Q: What surface does this antibody Fv cover on its target, an actinomycete FAD-dependent pyridine nucleotide-disulfide oxidoreductase, or possibly one domain of it?

Target: MKGQPMVSETHVRELLESSYEDAHLILEMGQLSVIDGASAEKDESALVVATARELRESHDVAHVNDEELTSIAALLDDRIAKLGA

Starting design: VH: DVQLQESGPSLVKPSQTLSLTCSVTGDFISRNAWSWIRKFPGNRLEYMGYVIYSGDPIYNPSLKSRISITRDTSKNQYYLDLNSVTTEDTATYYCANILNFYWGQGTLVTVSA VL: DIVLTQSPATLSVTPGNSVSLSCRASQSASLHLHWYQQKSHESPRLLIKYATMRASGIPSRFRGRGRGTRFRLSINSVETEDFGMYFCQQDSSFPDTFGGGTKLEIK

Folding the sequences together gives this model.
Amino acid sequence: MKGQPMVSETHVRELLESSYEDAHLILEMGQLSVIDGASAEKDESALVVATARELRESHDVAHVNDEELTSIAALLDDRIAKLGA
Amino acid sequence: DVQLQESGPSLVKPSQTLSLTCSVTGDFISRNAWSWIRKFPGNRLEYMGYVIYSGDPIYNPSLKSRISITRDTSKNQYYLDLNSVTTEDTATYYCANILNFYWGQGTLVTVSA
Amino acid sequence: DIVLTQSPATLSVTPGNSVSLSCRASQSASLHLHWYQQKSHESPRLLIKYATMRASGIPSRFRGRGRGTRFRLSINSVETEDFGMYFCQQDSSFPDTFGGGTKLEIK
């Protein structure tokens, strides 16, 4: 049984609604944040959890409802767990 | 773009250690988790294990006593050591990353006397 | 370990027709099921991740469906470059496992 989830619907919504050209959801020093893609790709310590482009290229997430946001957050949380974060 | 390339010997004798290197370009290995997967003759695939971003390995229990996966972040490489090989370890070995599902080209390793 | 059973083992099709490939899991993999294509002497190429999400650059004729224990890969209007081996992979429960593959061949 895993503890408290790291990724929330709010993180996913912030990622998809960001004004950055290709927003990245990153994990750095135990904290999740949404930053611009150029900054994320230059940061050697930032674990890229997901990008807005990746999520938007899926037809399932083009205009997501709350159920889809929950599902995406759970997938991203599992992704973090597999990385050992 | 990210590229993974396996290297190492193509022929290993029984009872020896099989040692392979995966060289990664286009990303930092500290930012992902990195796996070894092998494909046997007959198209069966086996997930051997991976290293997480901290460098800690996670091994398939079927291989735990024989397998070691390590990395060198300064060279942007990670490694497979498989001890005490037999002819049943003959396979194509692939490196792959977990987040992006990229695979290397694969390297055939034959274990033969 | 989650056992993935792919069917059929071989599927013969005339280009232009459509096919559906099956992958069944021995216990739930939720959405953690991925589809690959592998041609002779090439590495696996990701087609679909997380059951339904097409990988970057994959033509829309490839569609994934399913959740839990039953998954399908559809290829609409098969093209000559689509012939080869198709594998499913789960990463819901470690160790990750793969199906035995479906060979798609020209009829």
């Amino acid at each position: 049984m895993k503890g408290q989830p790291m990724v929330s619907e709010t993180h996913v919504r912030e990622l998809l609604e960001s004004s950055y050209e290709d927003a990245h959801l990153i994990l750095e020093m135990g904290q999740l944040s949404v930053i611009d893609g150029a900054s994320a790709e230059k940061d050697e310590s930032a674990l890229v959890v997901a990008t807005a482009r990746e999520l938007r290229e899926s037809h399932d997430v083009a205009h997501v409802n709350d159920e889809e946001l929950t599902s995406i957050a759970a997938l991203l949380d599992d992704r973090i767990a597999k990385l050992g974060a | 773009d990210v590229q993974l390339q396996e290297s190492g010997p193509s022929l290993v004798k029984p009872s020896q250690t099989l040692s392979l290197t995966c060289s990664v370009t286009g990303d930092f290995i500290s930012r992902n988790a990195w796996s070894w997967i092998r494909k046997f003759p007959g198209n069966r695939l086996e997930y051997m294990g991976y290293v997480i971003y901290s460098g800690d390995p996670i091994y398939n229990p079927s291989l735990k006593s024989r397998i070691s996966i390590t990395r060198d972040t300064s060279k942007n490489q990670y490694y497979l050591d498989l001890n005490s090989v037999t002819t049943e370890d003959t396979a194509t070995y692939y490196c792959a990353n977990i987040l992006n599902f990229y695979w290397g080209q694969g390297t055939l390793v034959t274990v033969s006397a | 370990d989650i056992v993935l059973t792919q069917s059929p083992a071989t599927l013969s099709v005339t280009p232009g027709n459509s096919v559906s490939l099956s992958c069944r899991a021995s216990q739930s993999a939720s959405l953690h099921l991925h589809w690959y294509q592998q041609k002779s002497h090439e590495s696996p190429r990701l087609l679909i991740k997380y059951a339904t999400m097409r990988a970057s650059g994959i033509p829309s004729r490839f569609r994934g469906r399913g959740r839990g224990t039953r998954f399908r890969l559809s290829i609409n209007s098969v093209e000559t470059e689509d012939f080869g081996m198709y594998f499913c992979q789960q990463d819901s429960s470690f160790p990750d496992t793969f199906g035995g593959g479906t060979k798609l061949e020209i009829k």

A: It covers the target's last helix, from L75 to L83, and the tail beyond, plus the loop around E44, the strand at L47 and the helix bearing E54 and S58. Binder residues are marked HC (heavy chain) or LC (light chain) and numbered sequentially along each chain; unmarked residues are the target's. All structures and effects of sequence changes are inferred from computational prediction, not measured.

Q: Is D to H at LC position 91 tolerated without loss of affinity?

A: No, predicted affinity falls. This CDR-L3 aspartate only grazes K82, and with histidine the variant has no reliable docked arrangement. The ring may fit poorly beside the lysine, but that is a guess.

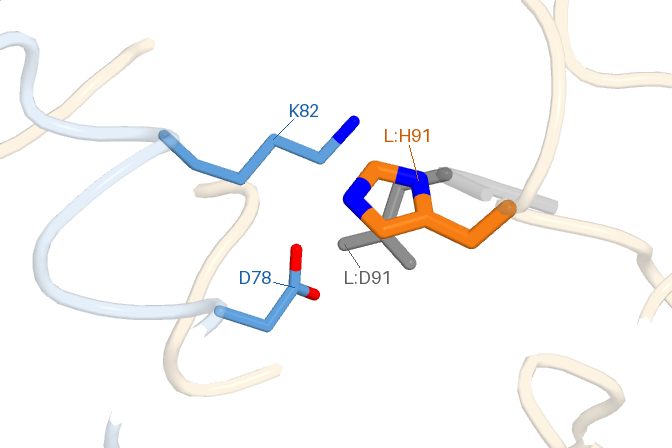
LC D to H at position 91 near D78 and K82, with the old side chain gray, the new one orange and target residues blue. Throughout, dashed lines are the polar contacts of just the one model drawn; the text follows the consensus of the predictions, so the two can differ.

Q: Do I to V at HC position 98 and H to N at LC position 32 leave binding intact?

A: Yes, and predicted binding improves. In CDR-H3, valine rests against K82 as isoleucine does. In CDR-L1, asparagine keeps histidine's hydrogen bond to D78 without the ring's packing. Smaller residues may sit more comfortably against this helix, though neither change can be credited alone. This variant becomes the working design.

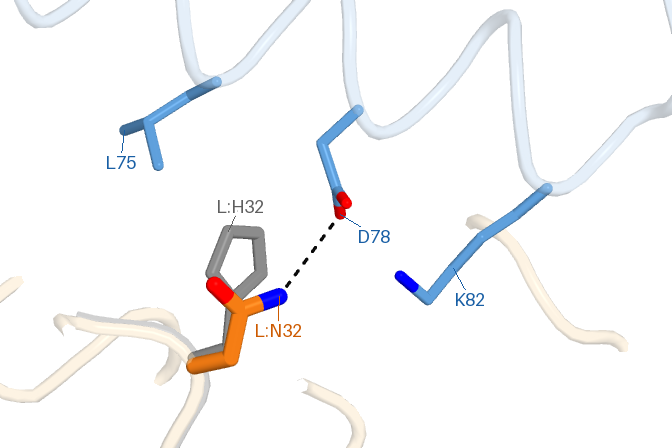
LC H to N at position 32, with L75, D78 and K82.

Q: Will the target be bound less tightly after Y to N at HC position 53 and Y to W at LC position 50?

A: Yes, less tightly, the prediction says. HC Y53 in CDR-H2 lies against L47, G84 and A85, and its backbone hydrogen-bonds to that of L83. Asparagine keeps only L47. The CDR-L2 tryptophan extends its reach from L75 to L76 and R79, so the loosened hold on the tail is the likelier cause, although the two changes are not separated.

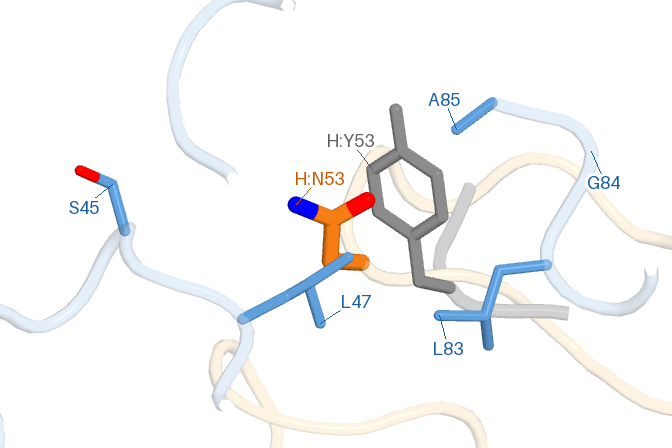
HC Y to N at position 53, with S45, L47, L83, G84 and A85.

Q: Suppose R to S at HC position 31 and Y to R at LC position 50 were introduced. What would happen to binding?

A: It would probably weaken greatly. HC R31 in CDR-H1 hydrogen-bonds to the backbone of A40 and D43 and leans on E44, while LC Y50 covers L75. The variant has no dependable placement on the target. Serine is probably too short to reach the loop, and arginine puts charge against a leucine; either could be responsible.

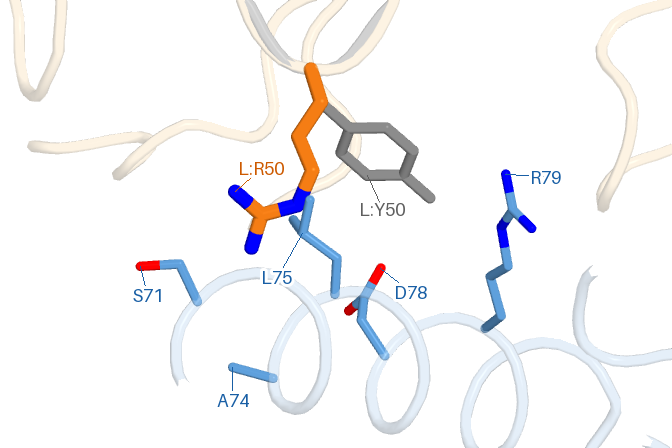
LC Y to R at position 50, overlaid on the working design's pose, with S71, A74, L75, D78 and R79.

Q: Is R to L at HC position 31 tolerated on its own?

A: No, modelled affinity drops. Leucine cannot donate arginine's side-chain hydrogen bonds and merely brushes L47. HC F28 also loses E44, and HC Y53 loses L47 and G84. This acidic loop seems to favor a long, positive hydrogen-bond donor.

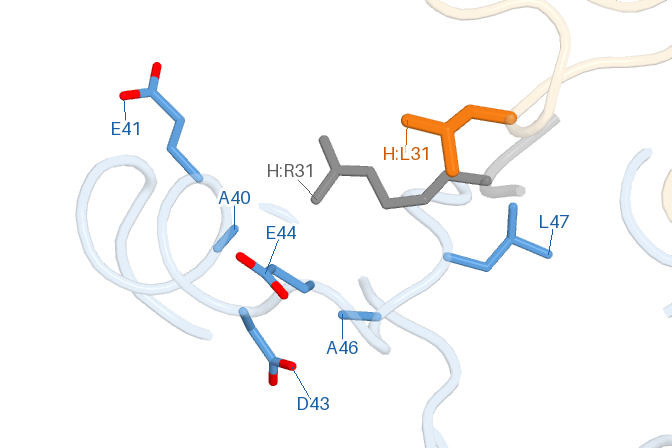
HC R to L at position 31, with A40, E41, D43, E44, A46 and L47.

Q: Does A to M at HC position 33 leave binding intact?

A: No, it impairs predicted binding. This CDR-H1 alanine sits lightly against K82 and L83. Methionine presses on K82, but HC I52 loses L83 and G84, and HC Y53 loses its backbone bond to L83. The extra bulk may push the helix end away from CDR-H2.

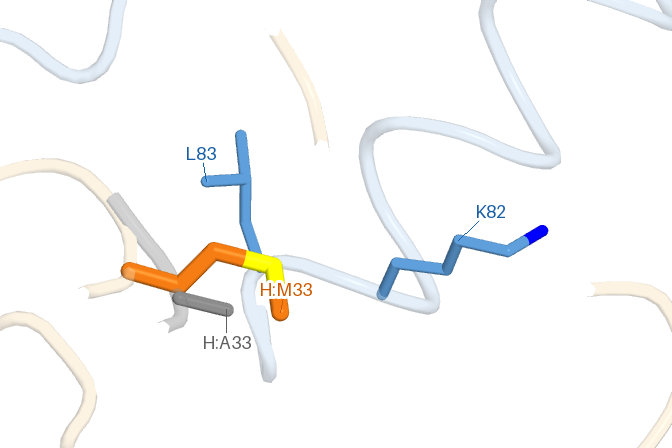
HC A to M at position 33, with K82 and L83.

Q: Will the target be bound less tightly after L to M at HC position 99?

A: No, about equally tightly, as modelled. Both side chains lie against R79 and L83 from CDR-H3, and methionine also reaches V48. Either hydrophobic residue appears to suit the spot, and the working design keeps leucine.

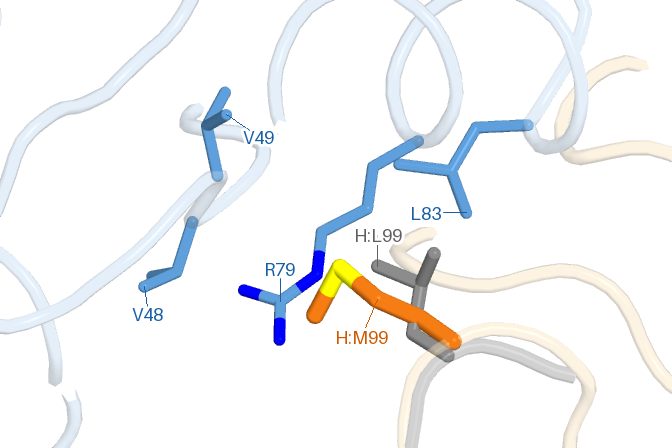
HC L to M at position 99, with V48, V49, R79 and L83.

Q: Suppose the HC had N to D at position 32 and Y to F at position 50. What would happen?

A: Binding would probably weaken. At CDR-H1 position 32, faint contact with L83 gives way to faint contact with L47. Either CDR-H2 ring only skims K82, and HC V98 loses its contact with that lysine. A charge beside leucines could be costly, as could the missing hydroxyl, but these contacts do not settle it.

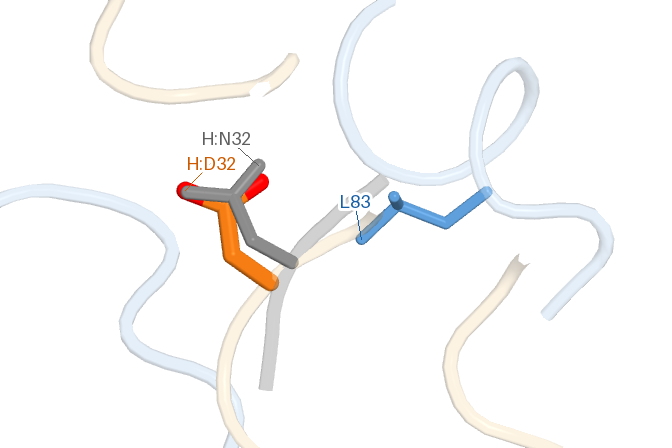
HC N to D at position 32, with L83.

Q: Is N to D at HC position 32 tolerated together with N to A at LC position 32?

A: No, computed affinity is lower. The aspartate again drifts from L83 toward L47, and the alanine gives up the hydrogen bond to D78. HC Y53 loses its backbone bond to L83, while new hydrogen bonds form with E44, R79 and K82. Both variants with the aspartate fare worse, but it never appears alone.

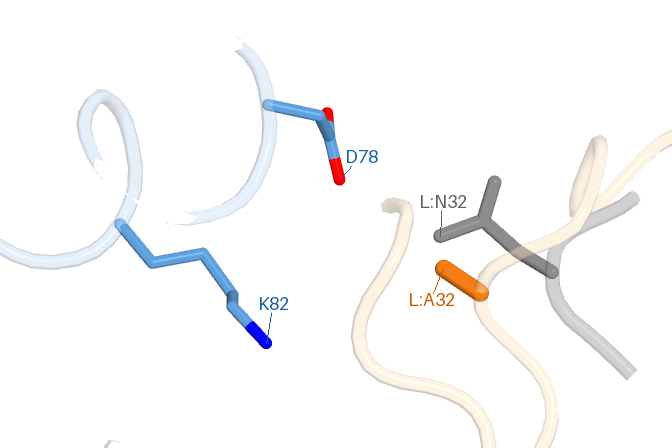
LC N to A at position 32, with D78 and K82.

Q: Do Y to F at HC position 53 and D to E at LC position 91 leave binding intact?

A: No, binding is predicted to suffer. Phenylalanine touches L83 and A85 but lacks tyrosine's contacts with L47 and G84 and the backbone bond to L83. Glutamate still lies against K82, trading a backbone hydrogen bond for a salt bridge. That charge pairing evidently does not offset the losses, whichever change matters more.

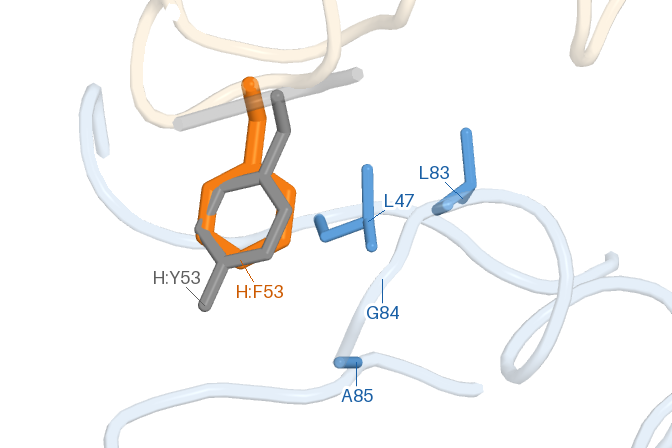
HC Y to F at position 53, with L47, L83, G84 and A85.

Q: Will the target be bound less tightly after M to V at LC position 53?

A: Yes, less tightly by prediction. This CDR-L2 methionine stretches across S58 and H59, which the short, branched valine hardly reaches. HC V98 also loses K82. Length seems to matter at this edge of the site.

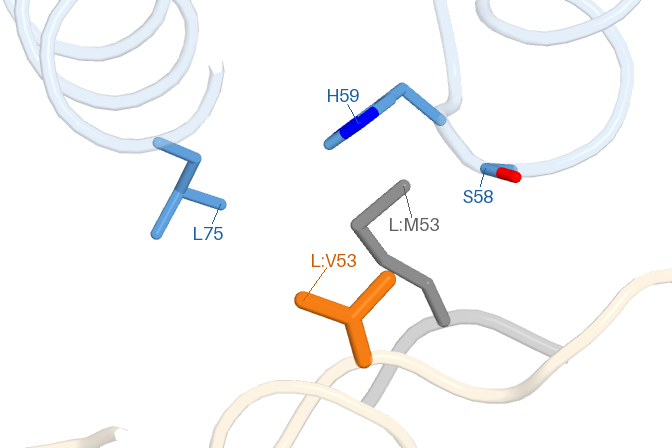
LC M to V at position 53, with S58, H59 and L75.

Q: Suppose the HC had S to Y at position 30 and N to K at position 32. How would binding respond?

A: It would probably be far weaker. Serine only brushes E44 and L47; tyrosine settles onto E44, while HC F28 and HC R31 lose their packing there. Lysine drops asparagine's light touch on L83 and finds no steady partner, and HC Y53 loses its backbone bond to L83. Together, the larger residues may distort how CDR-H1 sits.

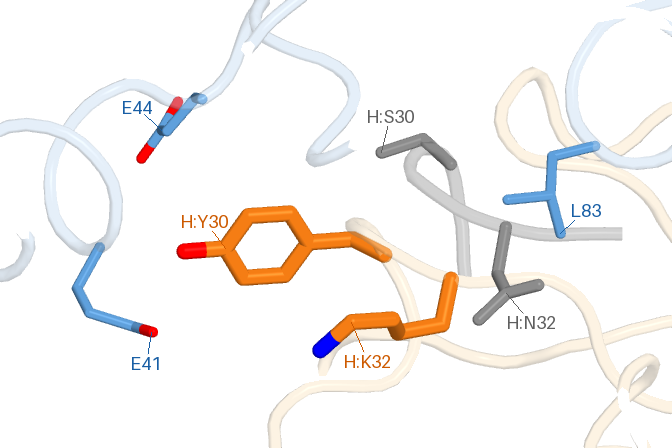
HC S to Y at position 30 and N to K at position 32, with E41, E44 and L83.

Q: Is D to Q at LC position 91 tolerated without loss of affinity?

A: Yes, with predicted affinity about unchanged. Glutamine keeps both the packing and the backbone hydrogen bond with K82, so a negative charge looks dispensable here. The working design retains aspartate.

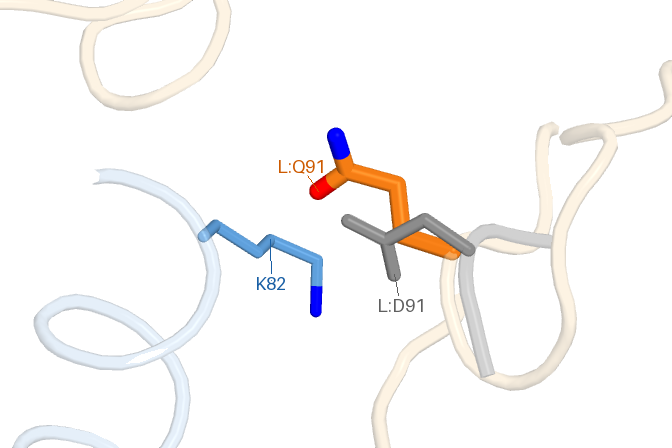
LC D to Q at position 91, with K82.

Q: Do A to G at HC position 33 and Y to F at HC position 50 leave binding intact?

A: No, they impair modelled binding. Glycine keeps a faint contact with L83 but not K82, and phenylalanine skims K82 as tyrosine does. Nearby, HC I52 loses G84, and HC Y53 loses L47 and its backbone bond to L83. Given the methionine result, alanine may be the size that best seats the helix end, though the phenylalanine could share the blame.

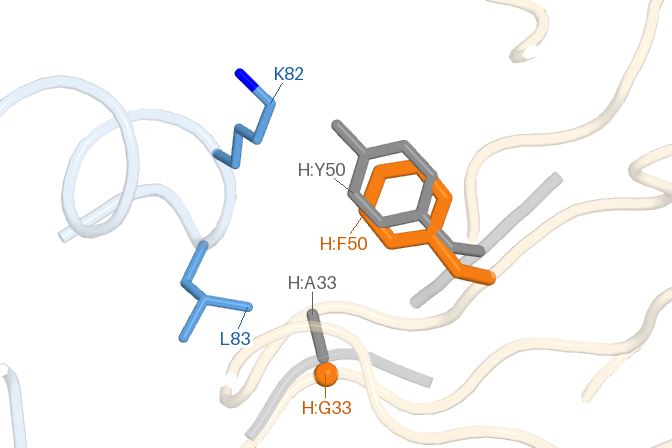
HC A to G at position 33 and Y to F at position 50, with K82 and L83.

Q: Will the target be bound less tightly after F to K at HC position 28?

A: No, the prediction is about level. The CDR-H1 ring rests on E44, whereas lysine forms a salt bridge with it. The two interactions seem to be of similar value, and phenylalanine stays.

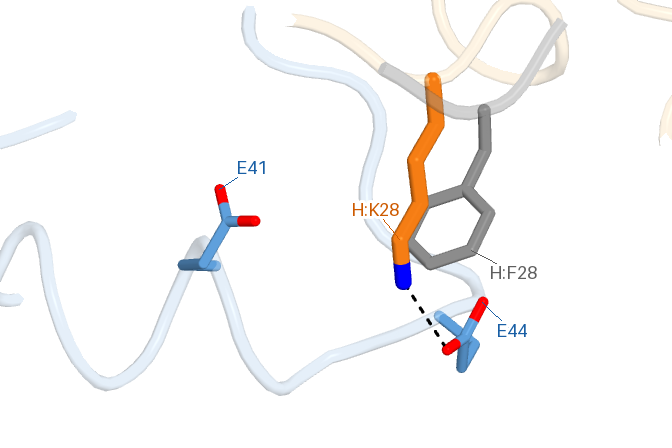
HC F to K at position 28, with E41 and E44.

Q: Suppose N to F were introduced at HC position 100. What would happen to binding?

A: It would likely improve. This CDR-H3 asparagine has no steady partner, while phenylalanine lies against E54 and R79, and neighboring HC L99 gains contact with K82. The ring probably fills unused space along the arginine's long side chain. The change joins the working design.

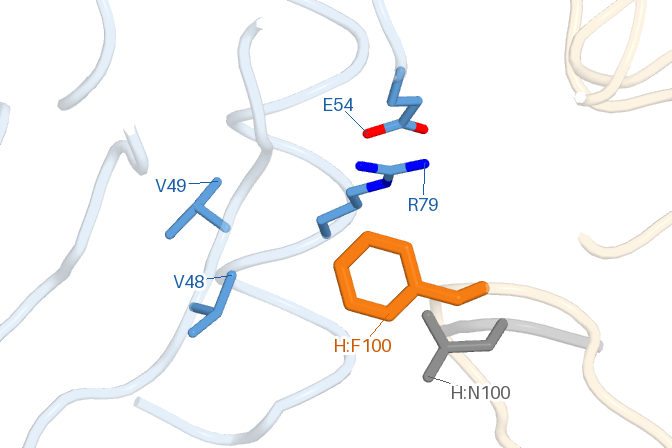
HC N to F at position 100, with V48, V49, E54 and R79.

Q: Is I to E at HC position 52 tolerated without loss of affinity?

A: Yes, and predicted affinity even rises, so this change is kept too. The CDR-H2 glutamate rests on L83 and G84 just as isoleucine does. No new salt bridge appears, and the contacts leave the gain unexplained.

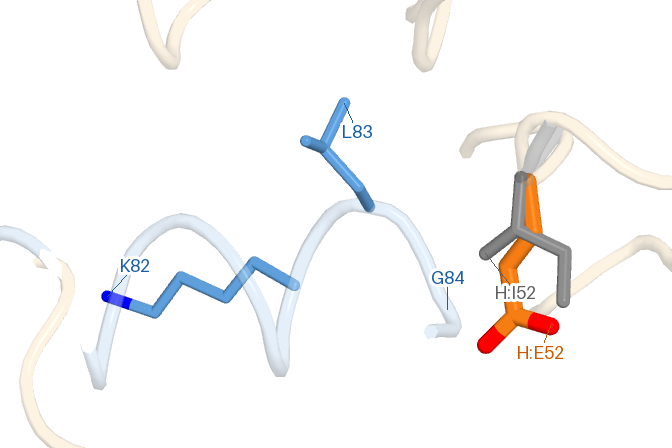
HC I to E at position 52, with K82, L83 and G84.

Q: Which design comes out best overall?

A: The one combining I to E at HC position 52, I to V at HC position 98, N to F at HC position 100 and H to N at LC position 32. It is predicted to bind far better than the start, with a confidently modelled interface.

Final design: VH: DVQLQESGPSLVKPSQTLSLTCSVTGDFISRNAWSWIRKFPGNRLEYMGYVEYSGDPIYNPSLKSRISITRDTSKNQYYLDLNSVTTEDTATYYCANVLFFYWGQGTLVTVSA VL: DIVLTQSPATLSVTPGNSVSLSCRASQSASLNLHWYQQKSHESPRLLIKYATMRASGIPSRFRGRGRGTRFRLSINSVETEDFGMYFCQQDSSFPDTFGGGTKLEIK

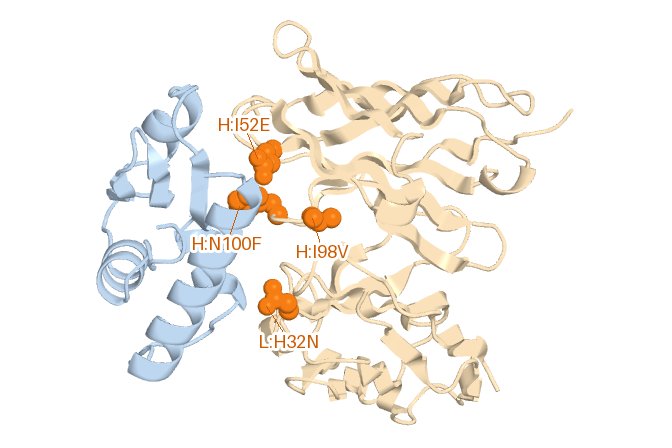
The whole final complex, with the target pale blue, the binder pale orange and side chains that differ from the start as orange spheres.

Q: What does this target want from a binder?

A: The predictions favor a close hold on the last helix and tail. That means tyrosine at HC 53 with its backbone bonded to L83, alanine at HC 33, glutamate at HC 52, leucine or methionine at HC 99, and phenylalanine at HC 100 against R79. They also favor valine at HC 98 paired with asparagine at LC 32, which bonds to D78, and aspartate or glutamine at LC 91 beside K82. Around that core, they favor arginine at HC 31 for the acidic loop and a long methionine at LC 53 over S58 and H59. LC Y50 on L75 and LC K49 opposite E54 persist in the best design.

They disfavor histidine at LC 91, bulk at HC 33, and shorter residues at HC 31 or LC 53. Replacing HC Y53, removing the hydroxyl of HC Y50 or placing charge at HC 32 also looks risky, though those changes occur only in combinations. An added contact or salt bridge does not by itself promise better predicted binding, especially if the backbone bond to L83 is lost.